The target was an actinomycete protein containing an AraC/XylS-type helix-turn-helix domain, a fold known for binding DNA. The binder was an antibody Fv, made of paired heavy and light variable domains.

Target sequence: MVEAMHDNLGDSFTADDMARTAVFSKYHFIRLFRQTTGVTPGRFLAALRIQEAQRLLLATDLSVAEISQRVGYASVGTFSSRFKLRVGLSPSAYREQACSSGTA

Starting design: VH: DVQLVESGGGLVQPGGSRKLSCAASGFTFSEYNMHWVRQAPEMGLEWVAYIFDDGSETYYGDTVKGRFTISRDNPKNTLFLQMTSLRSEDTAMYYCARWEFTFTSPILALQYWGQGTSVTVSS VL: NIMLTQSPSSLAVSAGERVTMSCKSTQSLLLSQVNKNFLAWYQQKPGQSPKLLIYWASNRASGVPDRFTGSGSGTDFTLTINSVQPEDLAVYYCHQTIRGRTFGGGTKLEIK

Modelled complex:
């Protein structure tokens, strides 16, 4: 579990890392991935990080700082601002809203 | 609500041309990649073409490459498929479909489909 | 290009029965760095447009009943309907999107 998150989302995973694991050049991998999926590997990874952060905020008691590190952000401030930009709420507010709509 | 409505189908002779339209509503059309998928009578689904949200790149299936052109008019929320040199094997129901990717919903699948428009290529 | 082979081509079962159908790919659909298989399942009821059921091999799309379960990884994938309902009469297609765009040939499900 922790190894999978560390290897996949928690690392500074980049297009360079994806390309180096095979006989593919970085250039060829980025082009093929974008051609196939319609998005760059970097944009896809960013979306996966936000999705995992949402899951952790609802499923665990981990602090925002701990979640930030687990999903691969160097700083809580950067994580929080990007999360708010994409989700519309800060990480804290997102977690709190889900608790309010659930049970007392 | 997301809605996709295809039009422009009908009967056409072999070698002829036809331009299909897909009118989009209920979402910000210019933020989504769009696809055409077709289905011949009593047959399976075949991917035809797709176009990036800004129109910058287009891709085609091998069976239509060189004959079909996908395009979009973002201000008018409309997707197009220009078909030329039509053959009997192009007879199909043609669907437009929205490719699903947002930062909060990175599905990478065809989430919304139109009802289709029928093209019949017959002499 | 990747080929997807679905089996069986058709089957008929009674309501309430468990159904499985297979989709096999000539190449792996797994992007191991993020542990995601780029395979989707679509349902097409008679006279209707296709509807997304499953994405990333095992994730149910919004509004899809719990009885639909996707499983598998790499090259071998399965769609399971745990207790088939009359409204599940349809053709089911798998679709891959990591190496081009390929639909399988479909599996037709009939209810006795």
């Amino acid at each position: 579990m922790v190894e999978a998150m560390h290897d996949n989302l928690g690392d500074s995973f980049t297009a360079d890392d994806m390309a180096r694991t095979a006989v593919f050049s970085k250039y060829h991998f980025i082009r093929l991935f974008r051609q196939t999926t319609g998005v760059t590997p970097g944009r896809f990874l960013a979306a996966l990080r936000i999705q995992e952060a949402q899951r952790l905020l609802l499923a665990t008691d981990l602090s925002v700082a701990e979640i930030s590190q687990r999903v691969g952000y160097a700083s809580v401030g950067t994580f929080s601002s990007r999360f708010k930009l994409r989700v519309g709420l800060s990480p804290s507010a997102y977690r709190e809203q889900a608790c309010s709509s659930g049970t007392a | 609500d997301v809605q996709l409505v295809e039009s422009g189908g009908g009967l056409v002779q072999p070698g002829g041309s036809r331009k299909l339209s897909c009118a989009a509503s209920g979402f910000t059309f210019s933020e989504y990649n769009m696809h055409w998928v077709r289905q011949a009578p009593e047959m399976g689904l075949e991917w035809v073409a797709y176009i990036f949200d800004d129109g910058s790149e287009t891709y085609y299936g091998d069976t239509v490459k060189g004959r079909f052109t996908i395009s979009r008019d973002n201000p008018k929320n409309t997707l197009f498929l220009q078909m030329t040199s039509l053959r009997s094997e192009d007879t199909a129901m043609y669907y437009c479909a929205r490719w699903e990717f947002t930062f909060t919903s990175p599905i990478l699948a065809l989430q919304y489909w139109g009802q289709g428009t029928s093209v019949t290529v017959s002499s | 290009n990747i080929m997807l082979t679905q089996s069986p081509s058709s089957l008929a079962v009674s309501a309430g029965e468990r159904v499985t159908m297979s989709c096999k790919s000539t190449q792996s659909l797994l992007l191991s760095q993020v542990n995601k298989n780029f395979l989707a399942w679509y349902q097409q009821k008679p006279g209707q447009s296709p509807k997304l059921l499953i994405y990333w091999a095992s994730n149910r799309a919004s509004g899809v009943p719990d009885r639909f379960t996707g499983s598998g990884s790499g090259t071998d994938f399965t769609l399971t309907i745990n207790s088939v309902q009359p409204e599940d009469l349809a053709v089911y297609y798998c679709h891959q999107t990591i190496r081009g765009r390929t639909f399988g040939g479909g599996t037709k499900l009939e209810i006795k």

The site was mostly helical, centered on the stretches from Phe29 to Thr37 and from Arg43 to Gln54, with Gly38 and Val39 in the loop between them. Below, H: and L: mark the binder's heavy and light chains, numbered sequentially rather than by an antibody scheme, and target residues carry no prefix. All structures and outcomes here were computed, and none was measured in an experiment. Each trial was compared with the baseline, the best design up to that point.

## Trial 1

Changing H:Glu57 to Val, H:Pro106 to Ile and L:Leu31 to Phe was predicted to improve binding, and all three substitutions entered the baseline. In CDR-H3, H:Ile106 kept proline's contacts with Phe44 and Ala47 but met Leu48 instead of Gln51. In CDR-L1, H:Ile106's light-chain counterpart in this trial, L:Phe31, stayed on Phe33 and also reached Thr36. The larger nonpolar side chains may have outweighed the loss of H:Glu57's salt bridge to Arg34 in CDR-H2, although the pose also shifted.

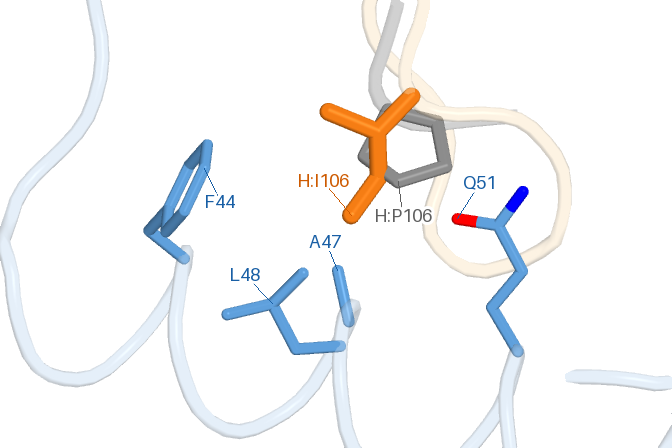
H:Pro106 to Ile, with the old side chain in gray, the new one in orange and target residues Phe44, Ala47, Leu48 and Gln51 in blue. These views use one predicted model apiece and draw its polar contacts as dashes; a bond that most other predictions lack is treated as absent in the text.

## Trial 2

With H:Tyr50 to Leu and H:Ile106 to Leu, predicted affinity fell sharply. The CDR-H2 tyrosine had hydrogen-bonded to the backbone of Arg34 and Gln35, whereas leucine found no lasting contact. H:Leu106 traded Ala47 for Gln51, and H:Trp99 stopped packing against Thr37. Either substitution could have been responsible.

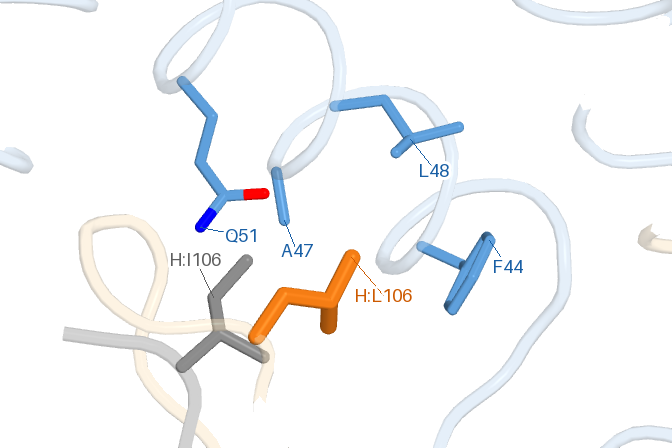
H:Ile106 to Leu beside Phe44, Ala47, Leu48 and Gln51.

## Trial 3

Pairing H:Ile106 to Leu with L:Ile98 to Ala ranked far worse and yielded no reliable model of the complex. L:Ile98, in CDR-L3, had bonded to Thr36 through its backbone, which alanine could in principle also do. Leucine at H:106 had now appeared in two poor variants, hinting that its different branching suited the Phe44 and Ala47 surface less well.

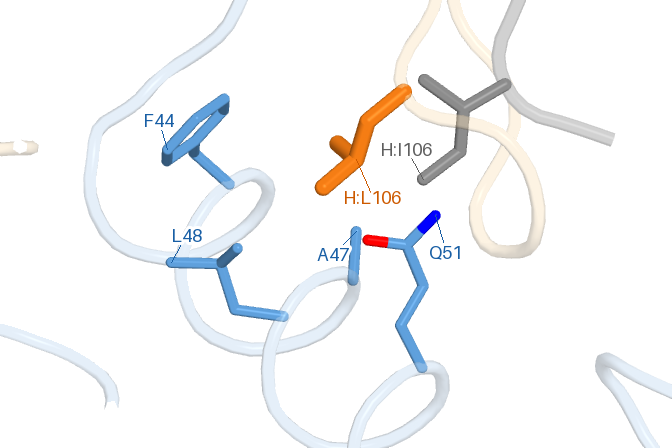
H:Ile106 to Leu with Phe44, Ala47, Leu48 and Gln51.

## Trial 4

Substituting H:Phe103 to Ile and L:Phe31 to Ile was predicted to diminish binding greatly. The CDR-H3 ring had lain across Arg43, Ala46, Ala47 and Arg86, and the CDR-L1 ring against Phe33 and Thr36. The variant could not be placed with confidence, but compact, branched isoleucine plausibly covered these surfaces less well than a flat ring.

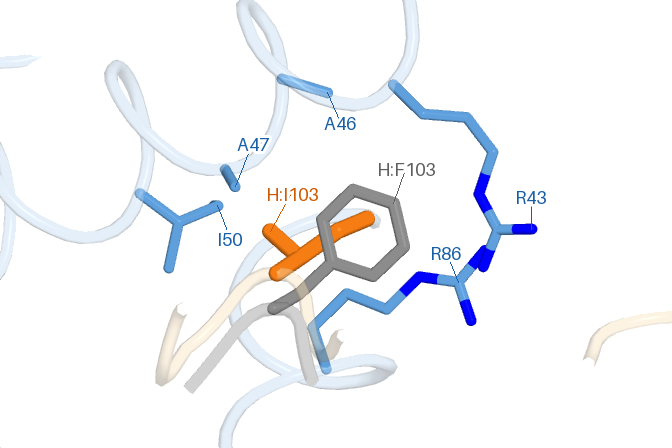
H:Phe103 to Ile near Arg43, Ala46, Ala47, Ile50 and Arg86.

## Trial 5

Predicted affinity rose with H:Leu108 to Phe and L:Ile98 to Val, and both were carried forward. H:Phe108, in CDR-H3, retained Thr37 and Phe44 and added Val39, suggesting room for a larger hydrophobic group. L:Val98 preserved the backbone hydrogen bond to Thr36. Nearby, the backbone of H:Phe103 gained a bond to Gln51, while H:Phe101 lost touch with Phe44.

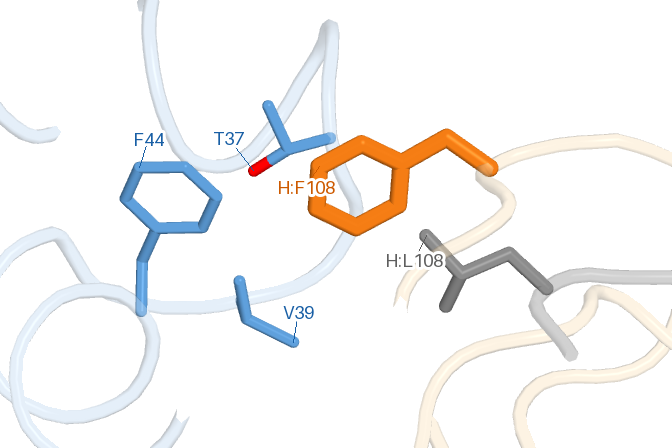
H:Leu108 to Phe among Thr37, Val39 and Phe44.

## Trial 6

H:Thr104 to Ala together with L:Phe31 to Tyr ranked far worse, leaving the binding orientation uncertain. In the baseline, H:Thr104 of CDR-H3 rested on Gln54 and Val87, and L:Phe31 on Leu32, Phe33 and Thr36. Alanine may have been too short, or tyrosine's hydroxyl awkward on that largely nonpolar patch.

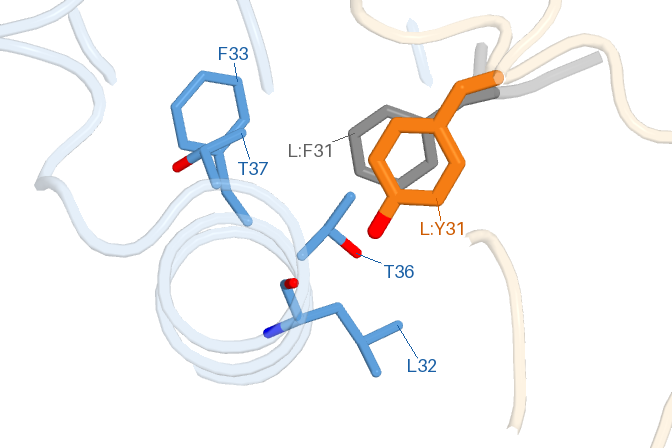
L:Phe31 to Tyr beside Leu32, Phe33, Thr36 and Thr37.

## Trial 7

The combination of H:Asp53 to Trp, H:Phe103 to Leu and L:Phe38 to Leu was predicted to impair binding severely. In CDR-H2, tryptophan gave up aspartate's salt bridge to Arg43 without forming a stable contact of its own. H:Leu103 kept the ring's packing partners but lost the backbone bond to Gln51. In CDR-L1, L:Phe38 had covered Thr36 and Thr37, whereas leucine only grazed Thr36. A new hydrogen bond from L:Asn35 to Glu3 apparently did not compensate.

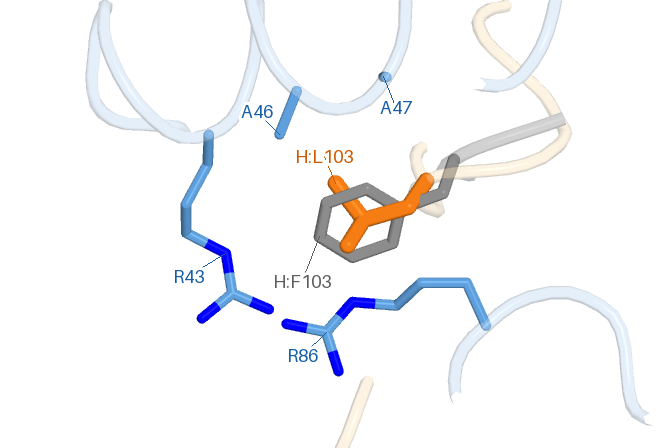
H:Phe103 to Leu with Arg43, Ala46, Ala47 and Arg86.

## Trial 8

After H:Thr104 to Asn, L:Gln33 to Val and L:Val98 to Met, predicted affinity dropped steeply. L:Gln33, in CDR-L1, had stretched along Phe29 and Phe33, which shorter valine might not reach. Asparagine also removed the threonine methyl group, a possible aid to packing on Val87. With no trustworthy pose, these explanations remained guesses.

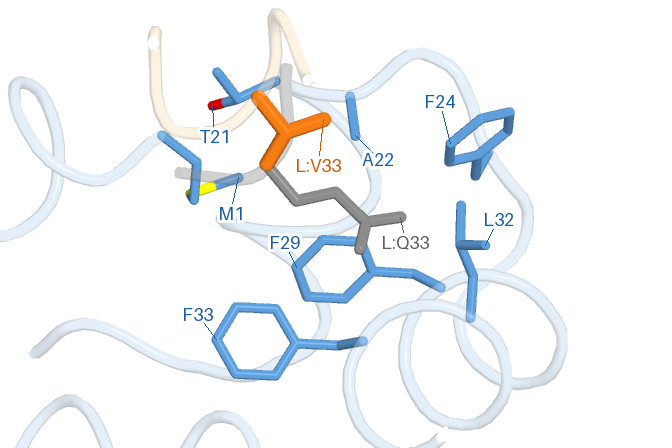
L:Gln33 to Val, with surrounding target residues including Phe29, Leu32 and Phe33.

## Trial 9

The variant carrying H:Phe52 to Pro and H:Phe103 to Met ranked worse. Proline lost the CDR-H2 ring's packing on Arg34 and Gly38, although H:Ser56 picked up a hydrogen bond to Arg34. Methionine held Ala46, Ala47, Arg86 and the backbone bond to Gln51, but not Arg43. Flat rings can lie along arginine side chains, so both substitutions may have sacrificed the same kind of contact.

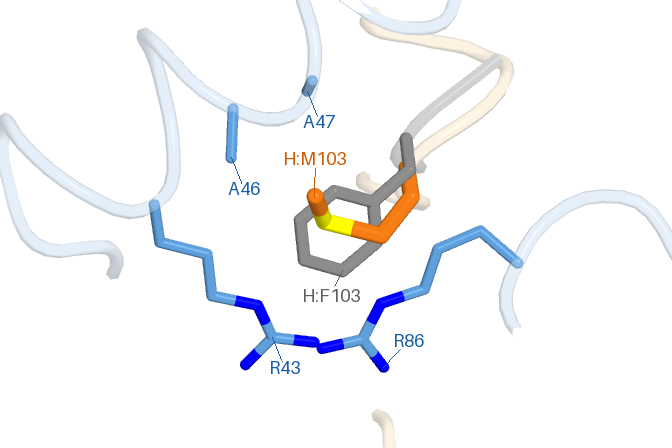
H:Phe103 to Met near Arg43, Ala46, Ala47 and Arg86.

## Trial 10

Reverting H:Phe108 to Leu and L:Phe31 to Leu was predicted to diminish binding substantially. H:Leu108 kept Thr37 but let go of Val39 and Phe44. L:Leu31 merely brushed Thr36, losing Leu32 and Phe33, and L:Gln33 also came away from Phe33. Leucine is hydrophobic too, so the size and shape of the rings probably mattered.

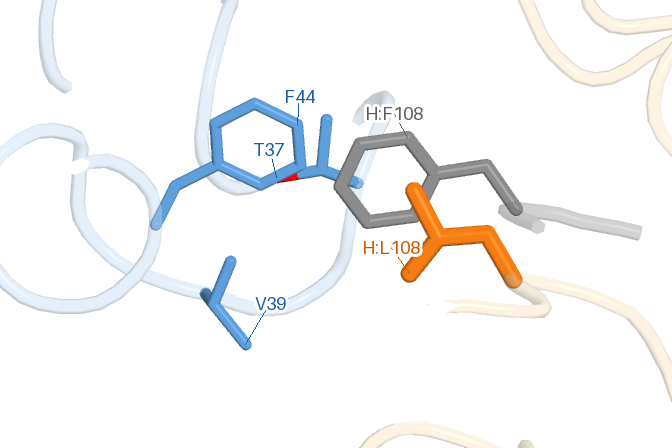
H:Phe108 to Leu beside Thr37, Val39 and Phe44.

## Trial 11

Changing H:Ile106 to His, L:Val34 to Leu and L:Lys36 to Met produced a large fall in predicted affinity. Histidine stayed on Phe44 and hydrogen-bonded to Gln51 but gave up Ala47 and Leu48, perhaps a poor exchange on a hydrophobic helix face. In CDR-L1, L:Leu34 kept Val2 and Phe44 but lost Phe33, as did L:Gln33. Neither residue at L:36 engaged the target consistently.

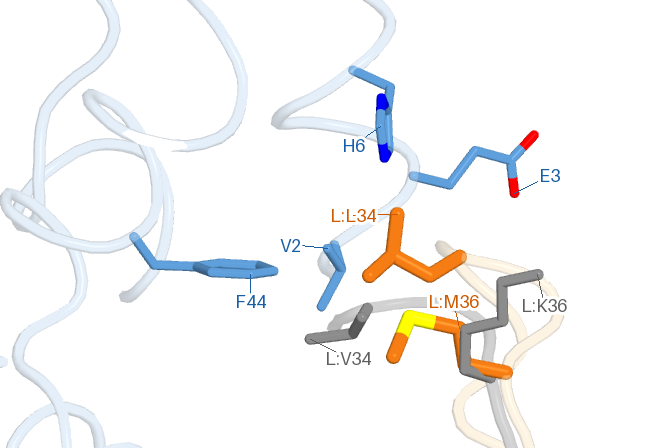
L:Val34 to Leu and L:Lys36 to Met near Val2, Glu3, His6 and Phe44, with the old binder overlaid on the new pose.

## Trial 12

H:Trp99 to Arg with L:Phe31 to Leu ranked far worse, and no dependable arrangement of the complex emerged. The CDR-H3 tryptophan had both packed on Thr37 and hydrogen-bonded to its backbone. Arginine can donate such a bond, but it is flexible and charged and lacks the broad indole surface. The accompanying loss of the L:31 ring made its share unclear.

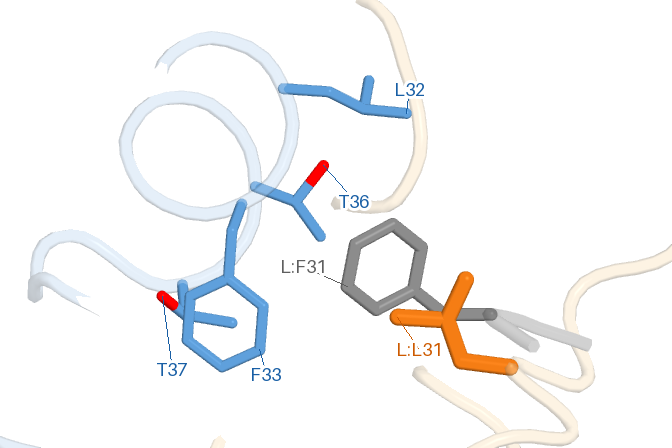
L:Phe31 to Leu beside Leu32, Phe33, Thr36 and Thr37, with the variant superimposed on the earlier design's pose.

## Trial 13

Exchanging H:Tyr59 to Phe and L:Phe38 to Tyr was predicted to impair binding greatly, and the variant's position on the target was unresolved. H:Tyr59, in CDR-H2, had packed on Gln35, and L:Phe38 on Thr36 and Thr37. Each substitution only removed or added a hydroxyl, and these contacts did not explain so large an effect.

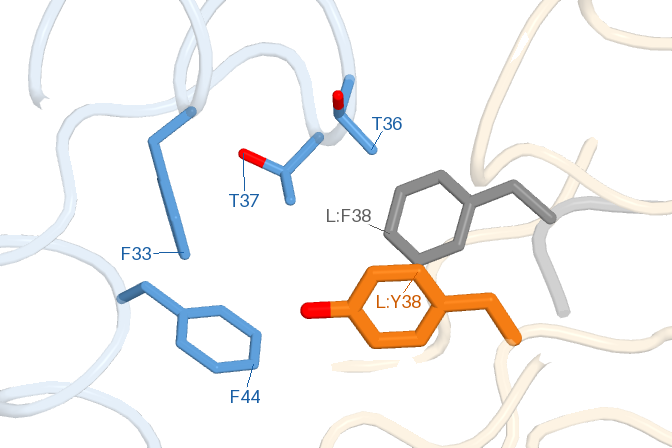
L:Phe38 to Tyr with Phe33, Thr36, Thr37 and Phe44.

## Trial 14

Together, H:Tyr50 to Glu and L:Val34 to Ile were predicted to boost binding, and both joined the baseline. L:Ile34 touched Val2, Phe33 and Phe44 just as valine had, perhaps filling the space more fully, and H:Phe101 regained Phe44. H:Glu50 made no persistent contact, so tyrosine's hydrogen bonds to the Arg34 and Gln35 backbone were dispensable here. Their loss alone was therefore unlikely to explain trial 2.

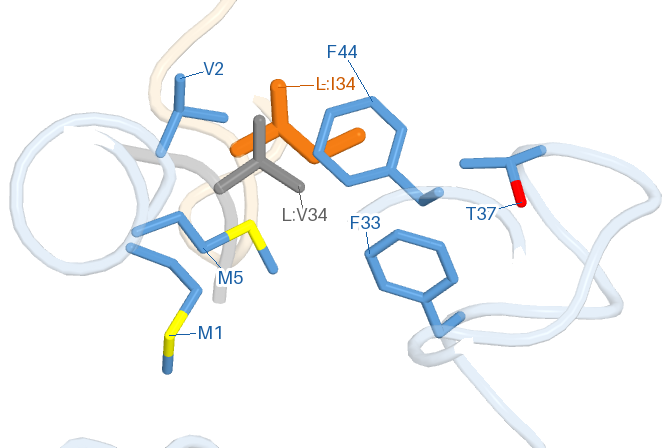
L:Val34 to Ile, with nearby target residues including Val2, Phe33 and Phe44.

## Trial 15

Predicted affinity fell a long way with H:Ile106 to Pro, L:Phe31 to Leu and L:Ile34 to Val, all returns to starting residues. H:Pro106 lost Phe44, L:Leu31 lost Phe33 and L:Val34 lost Val2. Elsewhere in CDR-H3, H:Phe101 swapped Phe44 for Arg43, and the contacts of H:Phe103 with Gln51 and H:Thr104 with Gln54 disappeared. The smaller side chains seemed to loosen packing across both chains.

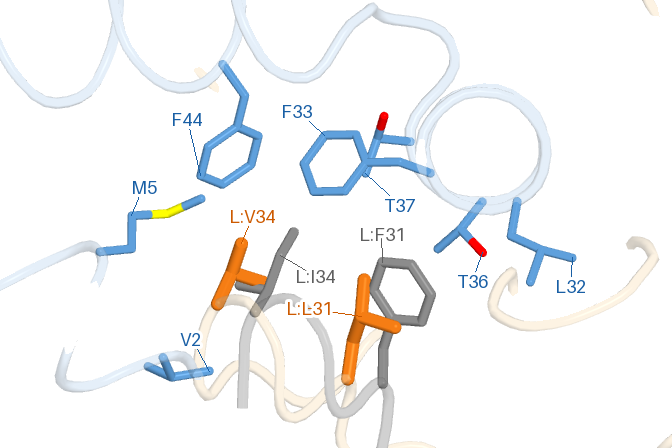
L:Ile34 to Val and L:Phe31 to Leu, with target residues including Val2, Phe33, Thr36 and Phe44.

## Trial 16

The design with L:Phe31 to Tyr and L:Phe38 to Trp ranked far worse. L:Tyr31 kept Phe33 but lost Thr36, while L:Trp38 retained Thr36 and Thr37 without gaining a partner. L:Gln33 and L:Ile34 both left Phe33, and H:Phe101 left Phe44. The bulkier side chains may have pushed their neighbors off the target.

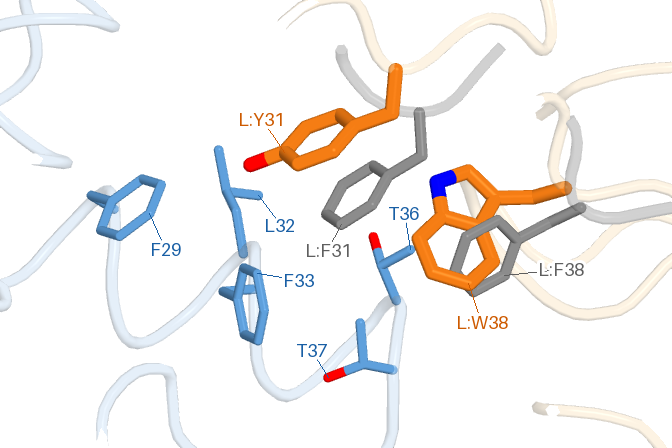
L:Phe31 to Tyr and L:Phe38 to Trp near Phe29, Leu32, Phe33, Thr36 and Thr37.

## What the predictions favored

The best design came from trial 14 and ranked far better than the start, with a confidently modelled interface. It carried H:Glu50, H:Val57, H:Ile106, H:Phe108, L:Phe31, L:Ile34 and L:Val98.

Final design: VH: DVQLVESGGGLVQPGGSRKLSCAASGFTFSEYNMHWVRQAPEMGLEWVAEIFDDGSVTYYGDTVKGRFTISRDNPKNTLFLQMTSLRSEDTAMYYCARWEFTFTSIIFALQYWGQGTSVTVSS VL: NIMLTQSPSSLAVSAGERVTMSCKSTQSLLFSQINKNFLAWYQQKPGQSPKLLIYWASNRASGVPDRFTGSGSGTDFTLTINSVQPEDLAVYYCHQTVRGRTFGGGTKLEIK

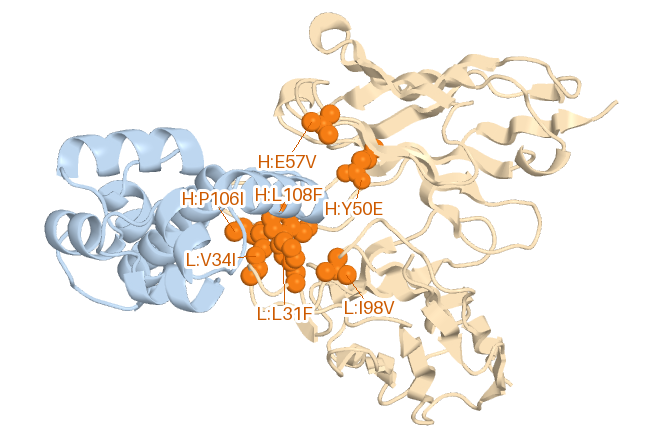
The final complex, with the target in pale blue, the binder in pale orange and the side chains that differ from the start as orange spheres.

Because substitutions always came in groups, each positional preference was an inference. Overall, the predictions favored closely fitted hydrophobic side chains around Phe33, Thr37, Phe44 and Ala47. In CDR-H3, that meant phenylalanine at H:101 and H:108 over Val39 and Phe44, phenylalanine at H:103 against Arg43 and Arg86, threonine at H:104 beside Val87, and isoleucine at H:106 on Phe44 and Ala47. In CDR-L1, it meant phenylalanine at L:31 and L:38 along Phe33, Thr36 and Thr37, with isoleucine at L:34 and the long glutamine at L:33 also meeting Phe33. H:Phe52 and H:Tyr59 covered Arg34 and Gln35.

The favored polar contacts largely involved the target's backbone, with H:Asn33 bonding to Gly38, H:Trp99 to Thr37, and L:Arg101 to Gln35 and Thr36. Side-chain bonds from H:50 and H:57 appeared expendable. The predictions argued against replacing the contacting rings with aliphatic residues, enlarging L:31 or L:38 beyond phenylalanine, and putting leucine, histidine or proline at H:106.